The binder covers an exposed strand of its target, the small subunit of acetolactate synthase from Bacillota, along with a neighboring helix and the adjoining loops. All binding outcomes here are predictions drawn from modeled structures of the two proteins together, not measurements.

The target sequence: MSIDKEKFMVGLIVANHHGVLNRVAGLYSKRGYNIDSLAVGETEDASLSRMTIVSTGDDYIREQVVKQLNKLHDVKKAVLLDMDDAVSVEHLLIKIKINGEGNADIADLINSFSGKVADFSEGCIIADITGGNDQINDFIERCRPSGILEICRSGLISLSRGMENLLGIHDVNKF

The starting design, a 64-residue minibinder: ERYEFKLGEDVILVIYRKGDKFIAVVRDYETGKETPFTISQPKLTAKHLDFAKKIALNNLANAN

The two are predicted to dock like this:
Amino acid sequence: MSIDKEKFMVGLIVANHHGVLNRVAGLYSKRGYNIDSLAVGETEDASLSRMTIVSTGDDYIREQVVKQLNKLHDVKKAVLLDMDDAVSVEHLLIKIKINGEGNADIADLINSFSGKVADFSEGCIIADITGGNDQINDFIERCRPSGILEICRSGLISLSRGMENLLGIHDVNKF
Amino acid sequence: ERYEFKLGEDVILVIYRKGDKFIAVVRDYETGKETPFTISQPKLTAKHLDFAKKIALNNLANAN
Repeated sequence: MSIDKEKFMVGLIVANHHGVLNRVAGLYSKRGYNIDSLAVGETEDASLSRMTIVSTGDDYIREQVVKQLNKLHDVKKAVLLDMDDAVSVEHLLIKIKINGEGNADIADLINSFSGKVADFSEGCIIADITGGNDQINDFIERCRPSGILEICRSGLISLSRGMENLLGIHDVNKF
Repeated sequence: ERYEFKLGEDVILVIYRKGDKFIAVVRDYETGKETPFTISQPKLTAKHLDFAKKIALNNLANAN
């Protein structure tokens, strides 16, 4: 019903065939769907990868994305993940300019987000922060007055809570 | 070159040169927590060392 655009998150399991990432991203590109972030990595089964794609769209777009992804040959399953209930995390590396008397303030800011300093160099510092999307974005905004030299962020990764897995496999741990 | 600082009763910070940079490692011997970071400076000043002590304590508190 709603035409309001909101962030939504899709989780996918895909076969690790050549070109699968291109086909998933191509679906988004061809249909004009926005991609805010995309993360991908192998599962415990090396033939399968898990993707997490964050996009912005209305209710119609959200429903269509999931349906269209599930029609792709190499997509084993695509589901809409609950942004409010899923366990989600993103990792940030950020290179922040430091000058004069600003070093203590930046160290305190990093500490206040439970982050760590990975390196300090002449004129800059690299911090790593792990957290939810809003926490990461808030930290980035607080760094702007000091000057941001470079950001590398992973994009969100996410799992639904509880015993269900994306594929619905019952005996995943039996050997 | 090597520096060693006692930052707390069981908390030791060691800084040593490795090539063109320094490696800093802080360890809490009571808990066994340990975390490293690098200092990419050609030479360490007293100001650098003071900052490293602050970073070490903050990183150690946020280890885990």

The binder's fourth strand pairs with the target's strand at Ala118 and Phe120, while its helix lies across Phe120 and the target helix bearing Ala107 and Asn111. Each variant is made from, and compared with, the reference, meaning the best design so far. Substitutions are always in the binder.

Would the Thr38→Tyr/Ile39→Asn variant bind the target better or worse than the reference? Far worse, by prediction, with no reliable placement on the target. In the binder's pairing strand, Thr38 makes backbone hydrogen bonds with the target's Ala118 and Phe120 and also bonds to its Asp119, while Ile39 rests against Phe120. A bulky ring beside a newly polar residue may disturb this pairing, though either could be responsible.

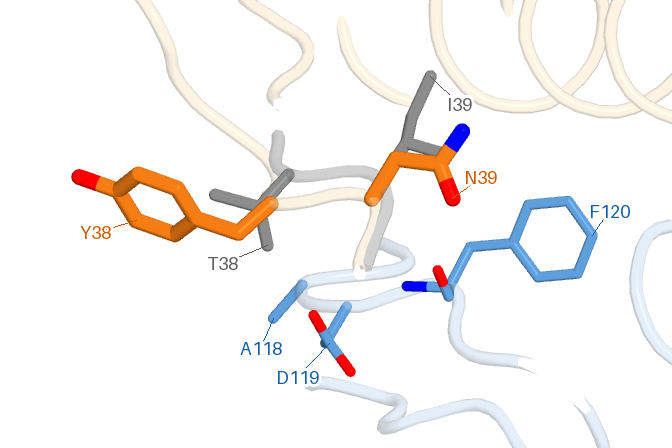
Thr38→Tyr/Ile39→Asn near the target's Ala118, Asp119 and Phe120, with old side chains gray, new ones orange and target residues blue. Dashes in these pictures mark polar contacts in a single prediction; the text follows the consensus of the predictions, so the two can differ.

Does Lys47→Asn/Phe51→Ser undermine what the reference does well? Yes, it is predicted to weaken binding, and its position on the target becomes uncertain. In the binder's helix, Lys47 forms a salt bridge with the target's Glu101, and Phe51 nestles among Asn103, Ala107, Phe120 and Ile125. The pair gives up both a charge and a large nonpolar surface, which serine is probably too small to replace.

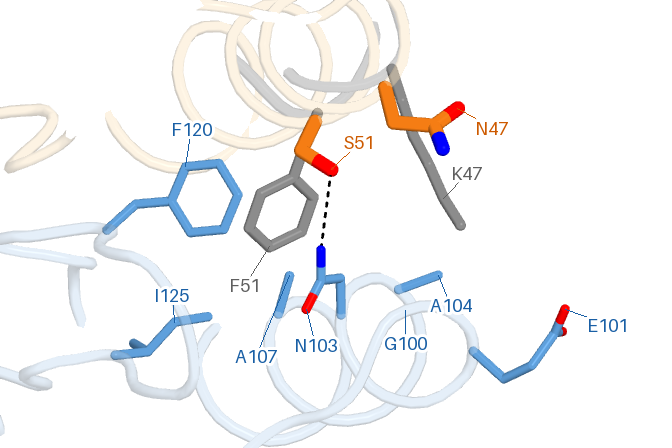
Lys47→Asn/Phe51→Ser with the target's Glu101, Asn103, Ala107, Phe120 and Ile125.

Does Gln41→Leu leave binding intact? Yes, and it improves predicted binding, so this variant becomes the reference. Gln41, in the loop after the binder's pairing strand, lies against the target's Phe120, Ser121 and Glu122 and hydrogen-bonds to the backbone of the latter two. Leucine loses those bonds but touches all three residues, suggesting that a nonpolar fit is worth more here.

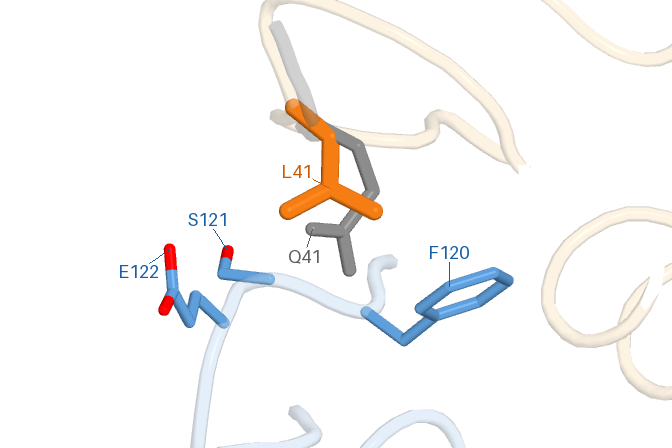
Gln41→Leu beside the target's Phe120, Ser121 and Glu122.

I only have budget for variants that improve binding. Does Phe37→Leu/Asn58→Glu qualify? It doesn't; predicted binding drops sharply, and no dependable complex emerges. Phe37 in the binder's strand covers the target's Ala118 and Phe120, and Asn58 in its helix meets the target's Asn111. Leucine may cover too little, or glutamate may be repelled by the target's nearby Asp108.

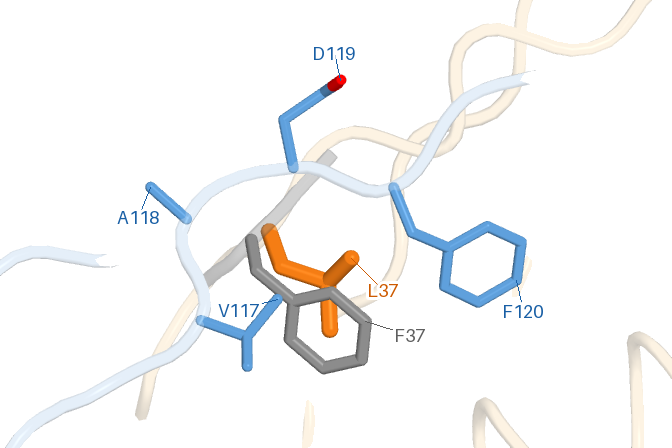
Phe37→Leu with target residues Val117 to Phe120.

Would Thr38→Ile/Asn62→Pro hurt how this binder sticks to the target? Yes, it is predicted to hurt badly, leaving the binding arrangement unresolved. Isoleucine has threonine's branching but no hydroxyl to offer the target's Asp119. Asn62, near the end of the binder's helix, touches the target's Ser114 and hydrogen-bonds to Asn111 and the Gly115 backbone. Proline lacks its side-chain amide and could also distort the helix.

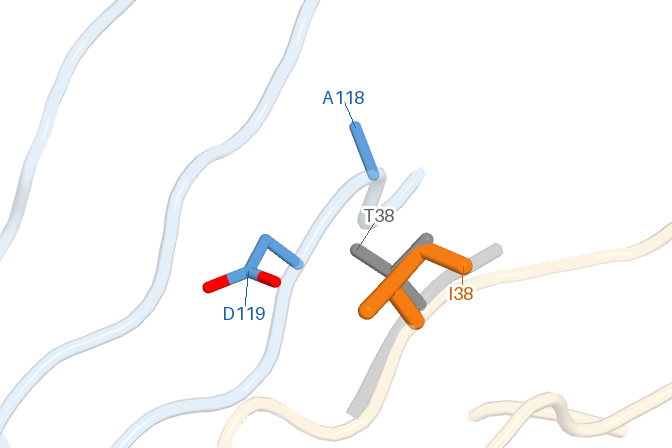
Thr38→Ile next to the target's Ala118 and Asp119.

Is it correct to say that Lys47→Tyr/Phe51→Tyr outperforms the reference? No; predicted performance is on par, and the reference stays. Tyr47 touches the target's Glu101, as lysine does. Tyr51 keeps the ring's contacts with Ala107, Phe120 and Ile125 and adds a hydrogen bond to the Asn103 backbone, while the binder's Thr45 and His48 lose Glu101. The site appears to tolerate another aromatic ring, with gains and losses perhaps canceling.

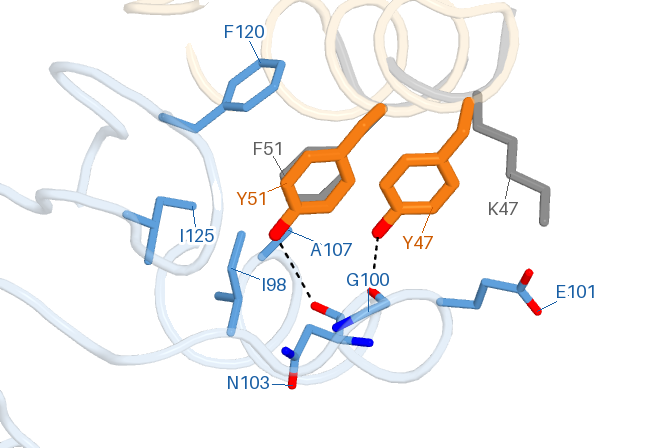
Lys47→Tyr/Phe51→Tyr among the target's Glu101, Asn103, Ala107, Phe120 and Ile125.

Would Ile39→Asn alone bind better or worse than the reference? Far worse, according to the prediction, which finds no trustworthy fit. This substitution could therefore explain the earlier result with Thr38→Tyr. Isoleucine touches only the target's Phe120, so its value may also lie in supporting the binder's own strand, a job less suited to polar asparagine.

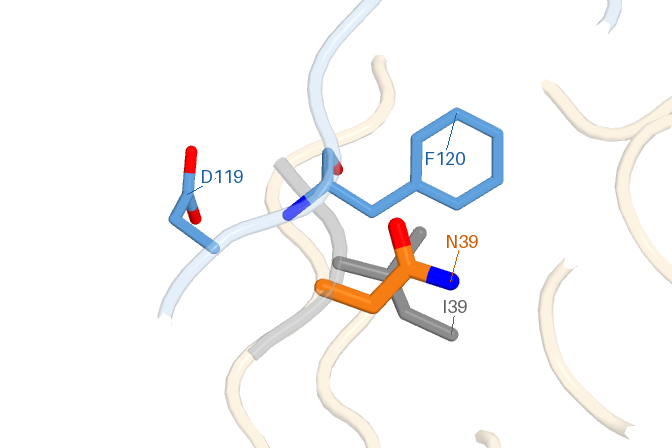
Ile39→Asn by the target's Asp119 and Phe120.

Does Leu41→His/Asn58→Gln undermine the reference's hold on the target? No, it keeps pace in predicted binding, but is not carried forward. His41 touches the same three target residues as leucine, and Gln58 stays against the target's Asn111 while adding a hydrogen bond to the Ala107 backbone. Losses elsewhere, including the contact between the binder's Ile55 and the target's Phe120, may offset that bond.

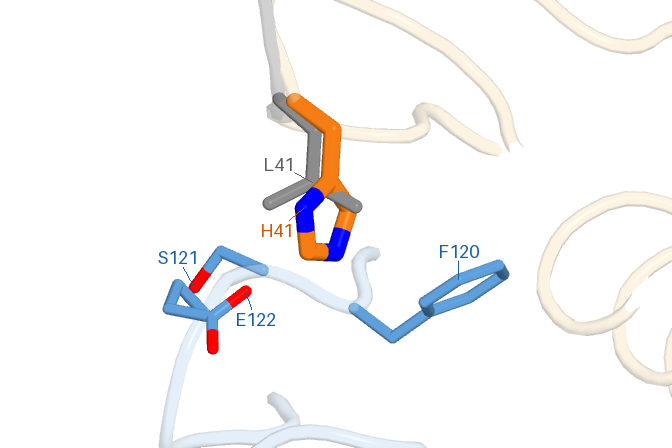
Leu41→His alongside the target's Phe120, Ser121 and Glu122.

Does Thr38→Gln/Ala52→Lys leave binding intact? No, it severely impairs predicted binding, and the binder cannot be placed with any certainty. Glutamine is polar, but may be too long to reproduce threonine's bond to the target's Asp119. Ala52 in the binder's helix only grazes the target's Phe120, and lysine would bring a charge close to that nonpolar ring. Either could be costly.

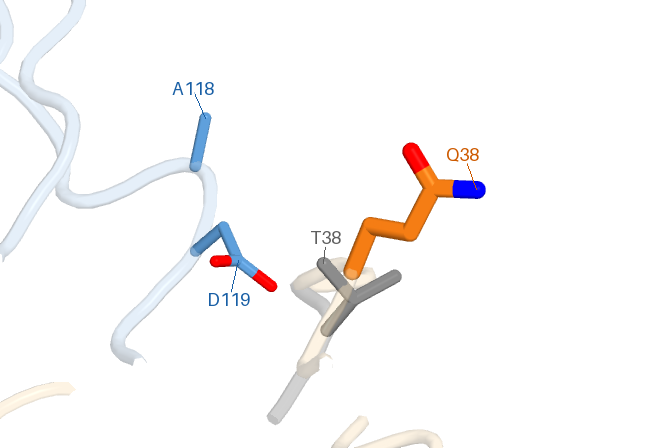
Thr38→Gln near the target's Ala118 and Asp119, with the variant laid onto the earlier design's pose.

If only improvements are worth keeping, does Leu41→Tyr/Phe51→Lys qualify? It doesn't; computed binding falls steeply, with no credible docking. Lysine puts a charge where the binder's Phe51 meets the target's nonpolar Ala107, Phe120 and Ile125. That is a plausible cause, although the larger ring at binder position 41 may contribute.

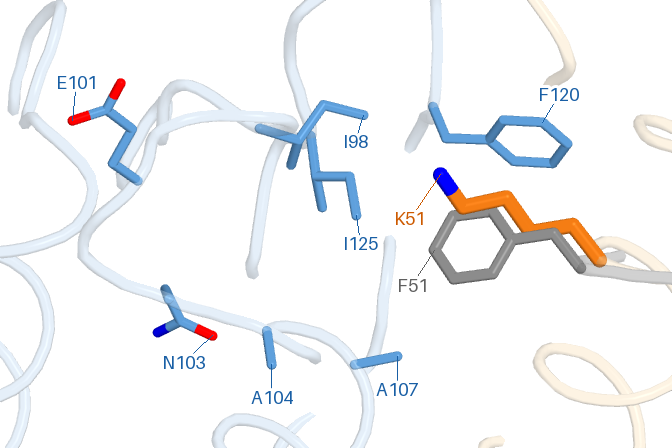
Phe51→Lys amid the target's Ile98, Asn103, Ala107, Phe120 and Ile125.

Would Lys47→Glu/Asn58→Val hurt the binder's grip? No, it is predicted to help, and both substitutions enter the reference. Val58 touches the target's Ala107 as well as Asn111, and the binder's Phe51 trades the target's Gly102 for Ile98. Glu47 has no lasting target contact in this model, and the binder's Thr45 and His48 also let go of Glu101. Nonpolar contact with the target helix may outweigh these losses, but neither substitution is tested alone.

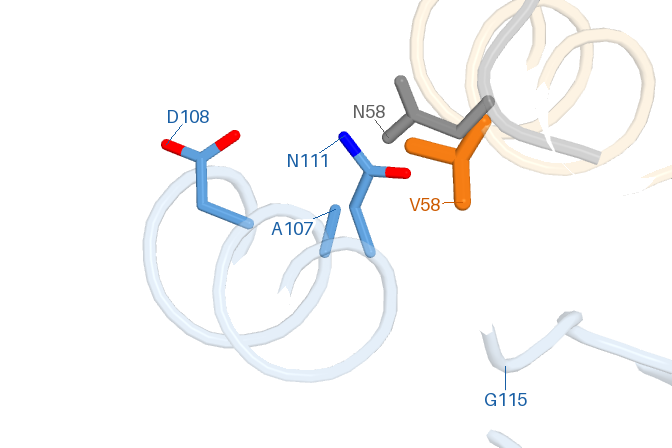
Asn58→Val facing the target's Ala107, Asp108 and Asn111.

Is it fair to say that Phe37→Ile/Ile39→Tyr outperforms the reference? No; it is predicted to underperform by a wide margin. Ile37 only brushes the target's Val117 and Ala118, while Tyr39 still reaches Phe120. Between them, the binder's unchanged Thr38 loses its hydrogen bonds to the target's Ala118 and Asp119. Changing both neighbors seems to loosen the strand pairing, and new contacts with the target's Glu122 and Ile106 do not make up for it.

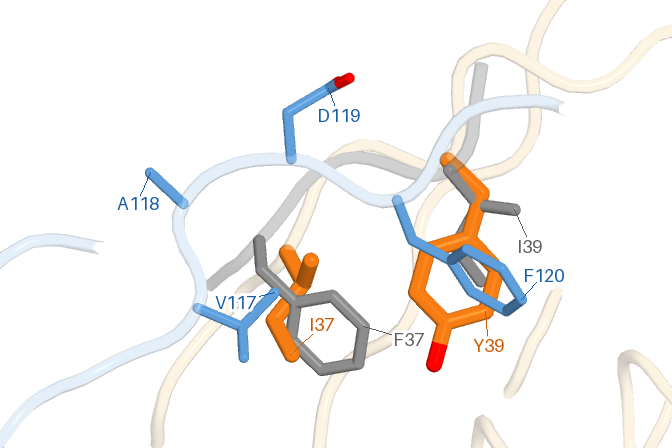
Phe37→Ile/Ile39→Tyr along target residues Val117 to Phe120.

Would Leu41→Phe/Asn62→Glu bind better or worse than the reference? Much worse, by prediction. Phe41 keeps leucine's three target neighbors, but Glu62 merely touches the target's Gly115, losing both of asparagine's hydrogen bonds and its contact with Ser114. A carboxylate cannot donate hydrogen bonds as an amide does, which may explain the decline. The binder's Phe51 also slips away from the target's Ile125.

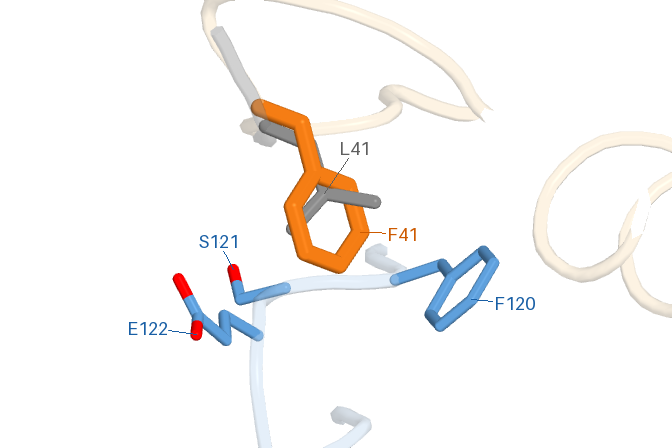
Leu41→Phe against the target's Phe120, Ser121 and Glu122.

Does His48→Gln/Ala52→Ile undermine what the reference already achieves? No, it builds on it, with better predicted binding, and becomes the new reference. In the binder's helix, Gln48 retains histidine's contact with the target's Phe120, and Ile52 reaches that ring where alanine has no stable contact. The larger nonpolar side chain may fill a gap, though the pair shares the credit. The gain comes even as the binder's Ile39 loses its contact with Phe120.

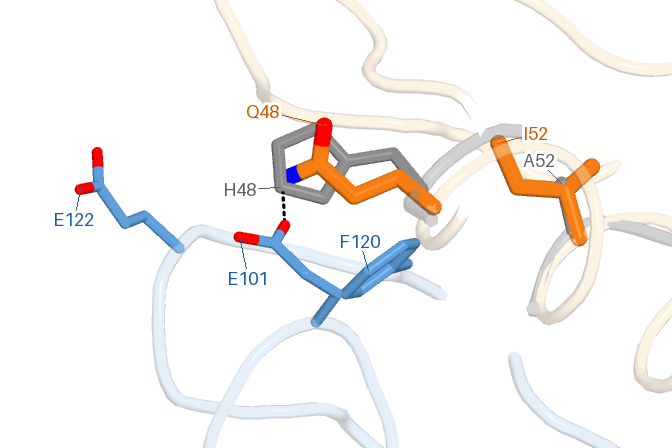
His48→Gln/Ala52→Ile near the target's Glu101, Phe120 and Glu122.

Does Thr38→Glu/Glu47→Leu leave binding intact? No, it impairs predicted binding. Glu38 preserves the backbone pairing with the target's Ala118 and Phe120, but replaces a hydrogen bond to Asp119 with a neighboring negative charge. Leu47 touches the target's Glu101 and removes a similar meeting of like charges there. Repulsion at the center of the strand pairing probably costs more than this relief gains.

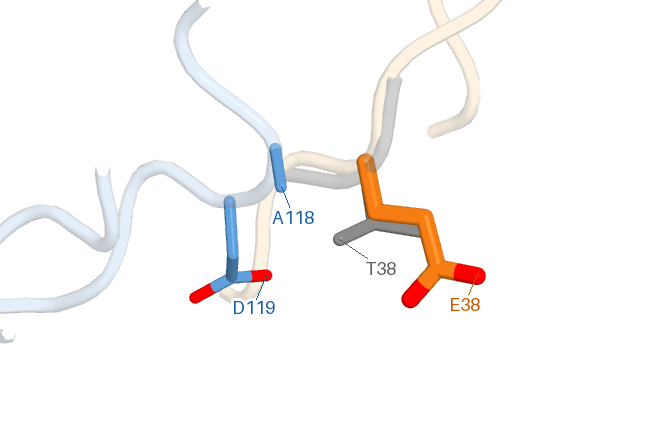
Thr38→Glu beside the target's Ala118 and Asp119.

On a budget reserved for better binders, does Phe51→Asn qualify? It doesn't; expected binding goes down sharply. Asparagine hydrogen-bonds to the backbone of the target's Glu101 and Gly102, but abandons the ring's contacts with Asn103, Phe120 and Ile125. As a lone substitution, it gives the clearest sign that polar bonds to this loop are a poor trade for filling the nonpolar site.

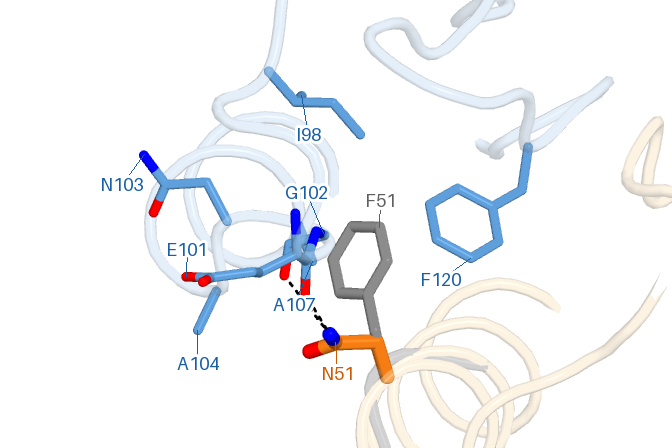
Phe51→Asn with the target's Glu101, Gly102, Asn103 and Phe120.

Would Ile39→Tyr/Asn59→Phe hurt how the binder sticks? Yes, it is predicted to hurt greatly, and the modeled placement is unreliable. Asn59 in the binder's helix lies against the target's Lys116 and hydrogen-bonds to the Val117 backbone, which a phenyl ring cannot do. Ile39 now makes only glancing contact with the target, but tyrosine might crowd the binder's strand, so the cause remains open.

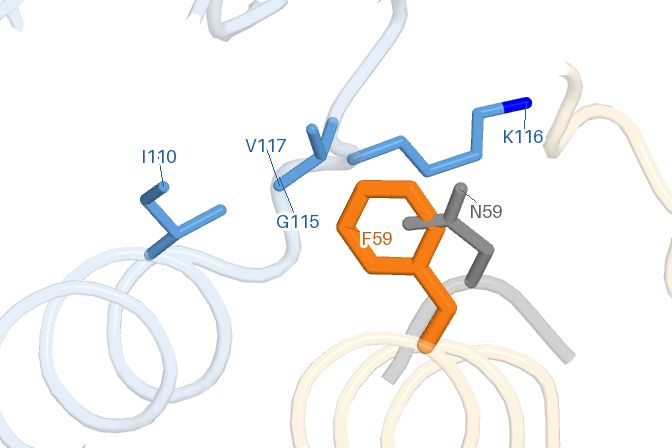
Asn59→Phe near the target's Ile110, Gly115, Lys116 and Val117, with the variant laid onto the earlier design's pose.

Is it correct that Glu30→Lys/Pro36→Ser outperforms the reference? Correct; predicted binding improves, and both substitutions are kept. Position 30 is in a binder loop and position 36 in the pairing strand, and neither has a persistent target contact before or after. The contacts do not explain the gain, though replacing proline might make the strand more regular.

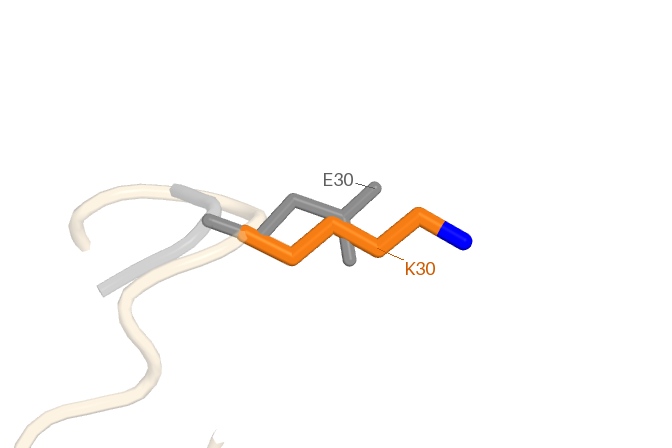
Glu30→Lys, with no target residue close enough to be drawn.

Would Ala61→Leu/Asn62→Lys bind better or worse than the reference? Far worse, in the prediction. Near the end of the binder's helix, Leu61 adds just a faint touch on the target's Asn111. Lys62 stays against Ser114 but loses the hydrogen bonds to Asn111 and the Gly115 backbone. As with glutamate, a longer charged side chain seems unable to stand in for the short amide.

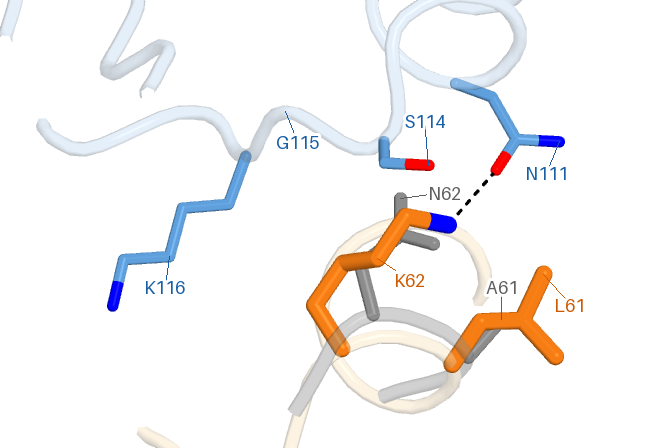
Ala61→Leu/Asn62→Lys by the target's Asn111, Ser114, Gly115 and Lys116.

The best design overall carries Glu30→Lys/Pro36→Ser/Gln41→Leu/Lys47→Glu/His48→Gln/Ala52→Ile/Asn58→Val. It is predicted to bind far better than the starting design, with a confidently modeled interface.

Its sequence: ERYEFKLGEDVILVIYRKGDKFIAVVRDYKTGKETSFTISLPKLTAEQLDFIKKIALVNLANAN

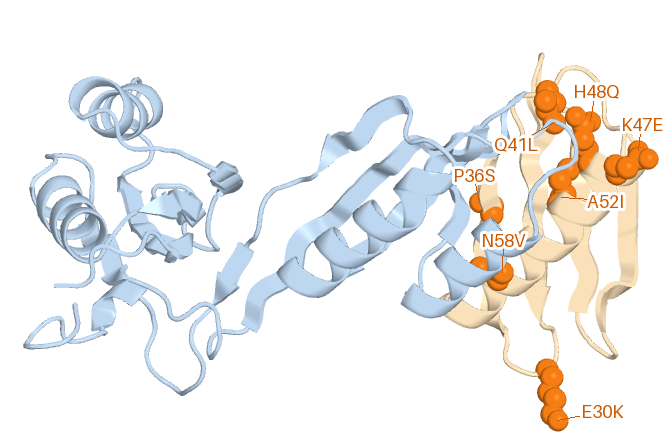
The whole final complex, with the target pale blue, the binder pale orange and side chains that differ from the start shown as orange spheres.

Against this target, the predictions favor a binder strand paired with the target's Ala118 and Phe120, with small hydroxyl-bearing residues, Thr38 and Ser40, bonding to the target's Asp119. Phe37 and Ile39 are best kept on either side of Thr38. Around the target's Phe120, they favor nonpolar side chains: leucine at binder position 41, an aromatic ring at 51, and isoleucine at 52 and 55. Along the target helix, the best design sets Val58 against Ala107 and Asn111 and keeps a salt bridge from Lys54 to Asp108, while the binder's Asn59 and Asn62 supply short amides for the target's backbone. The salt bridge to the target's Glu101 appears dispensable.

The predictions argue most directly against asparagine at binder position 39 or 51. With less certainty, since these substitutions come in pairs, they also disfavor serine or lysine at 51, a negative charge facing the target's Asp119, and replacing the binder's Phe37, Thr38, Asn59 or Asn62.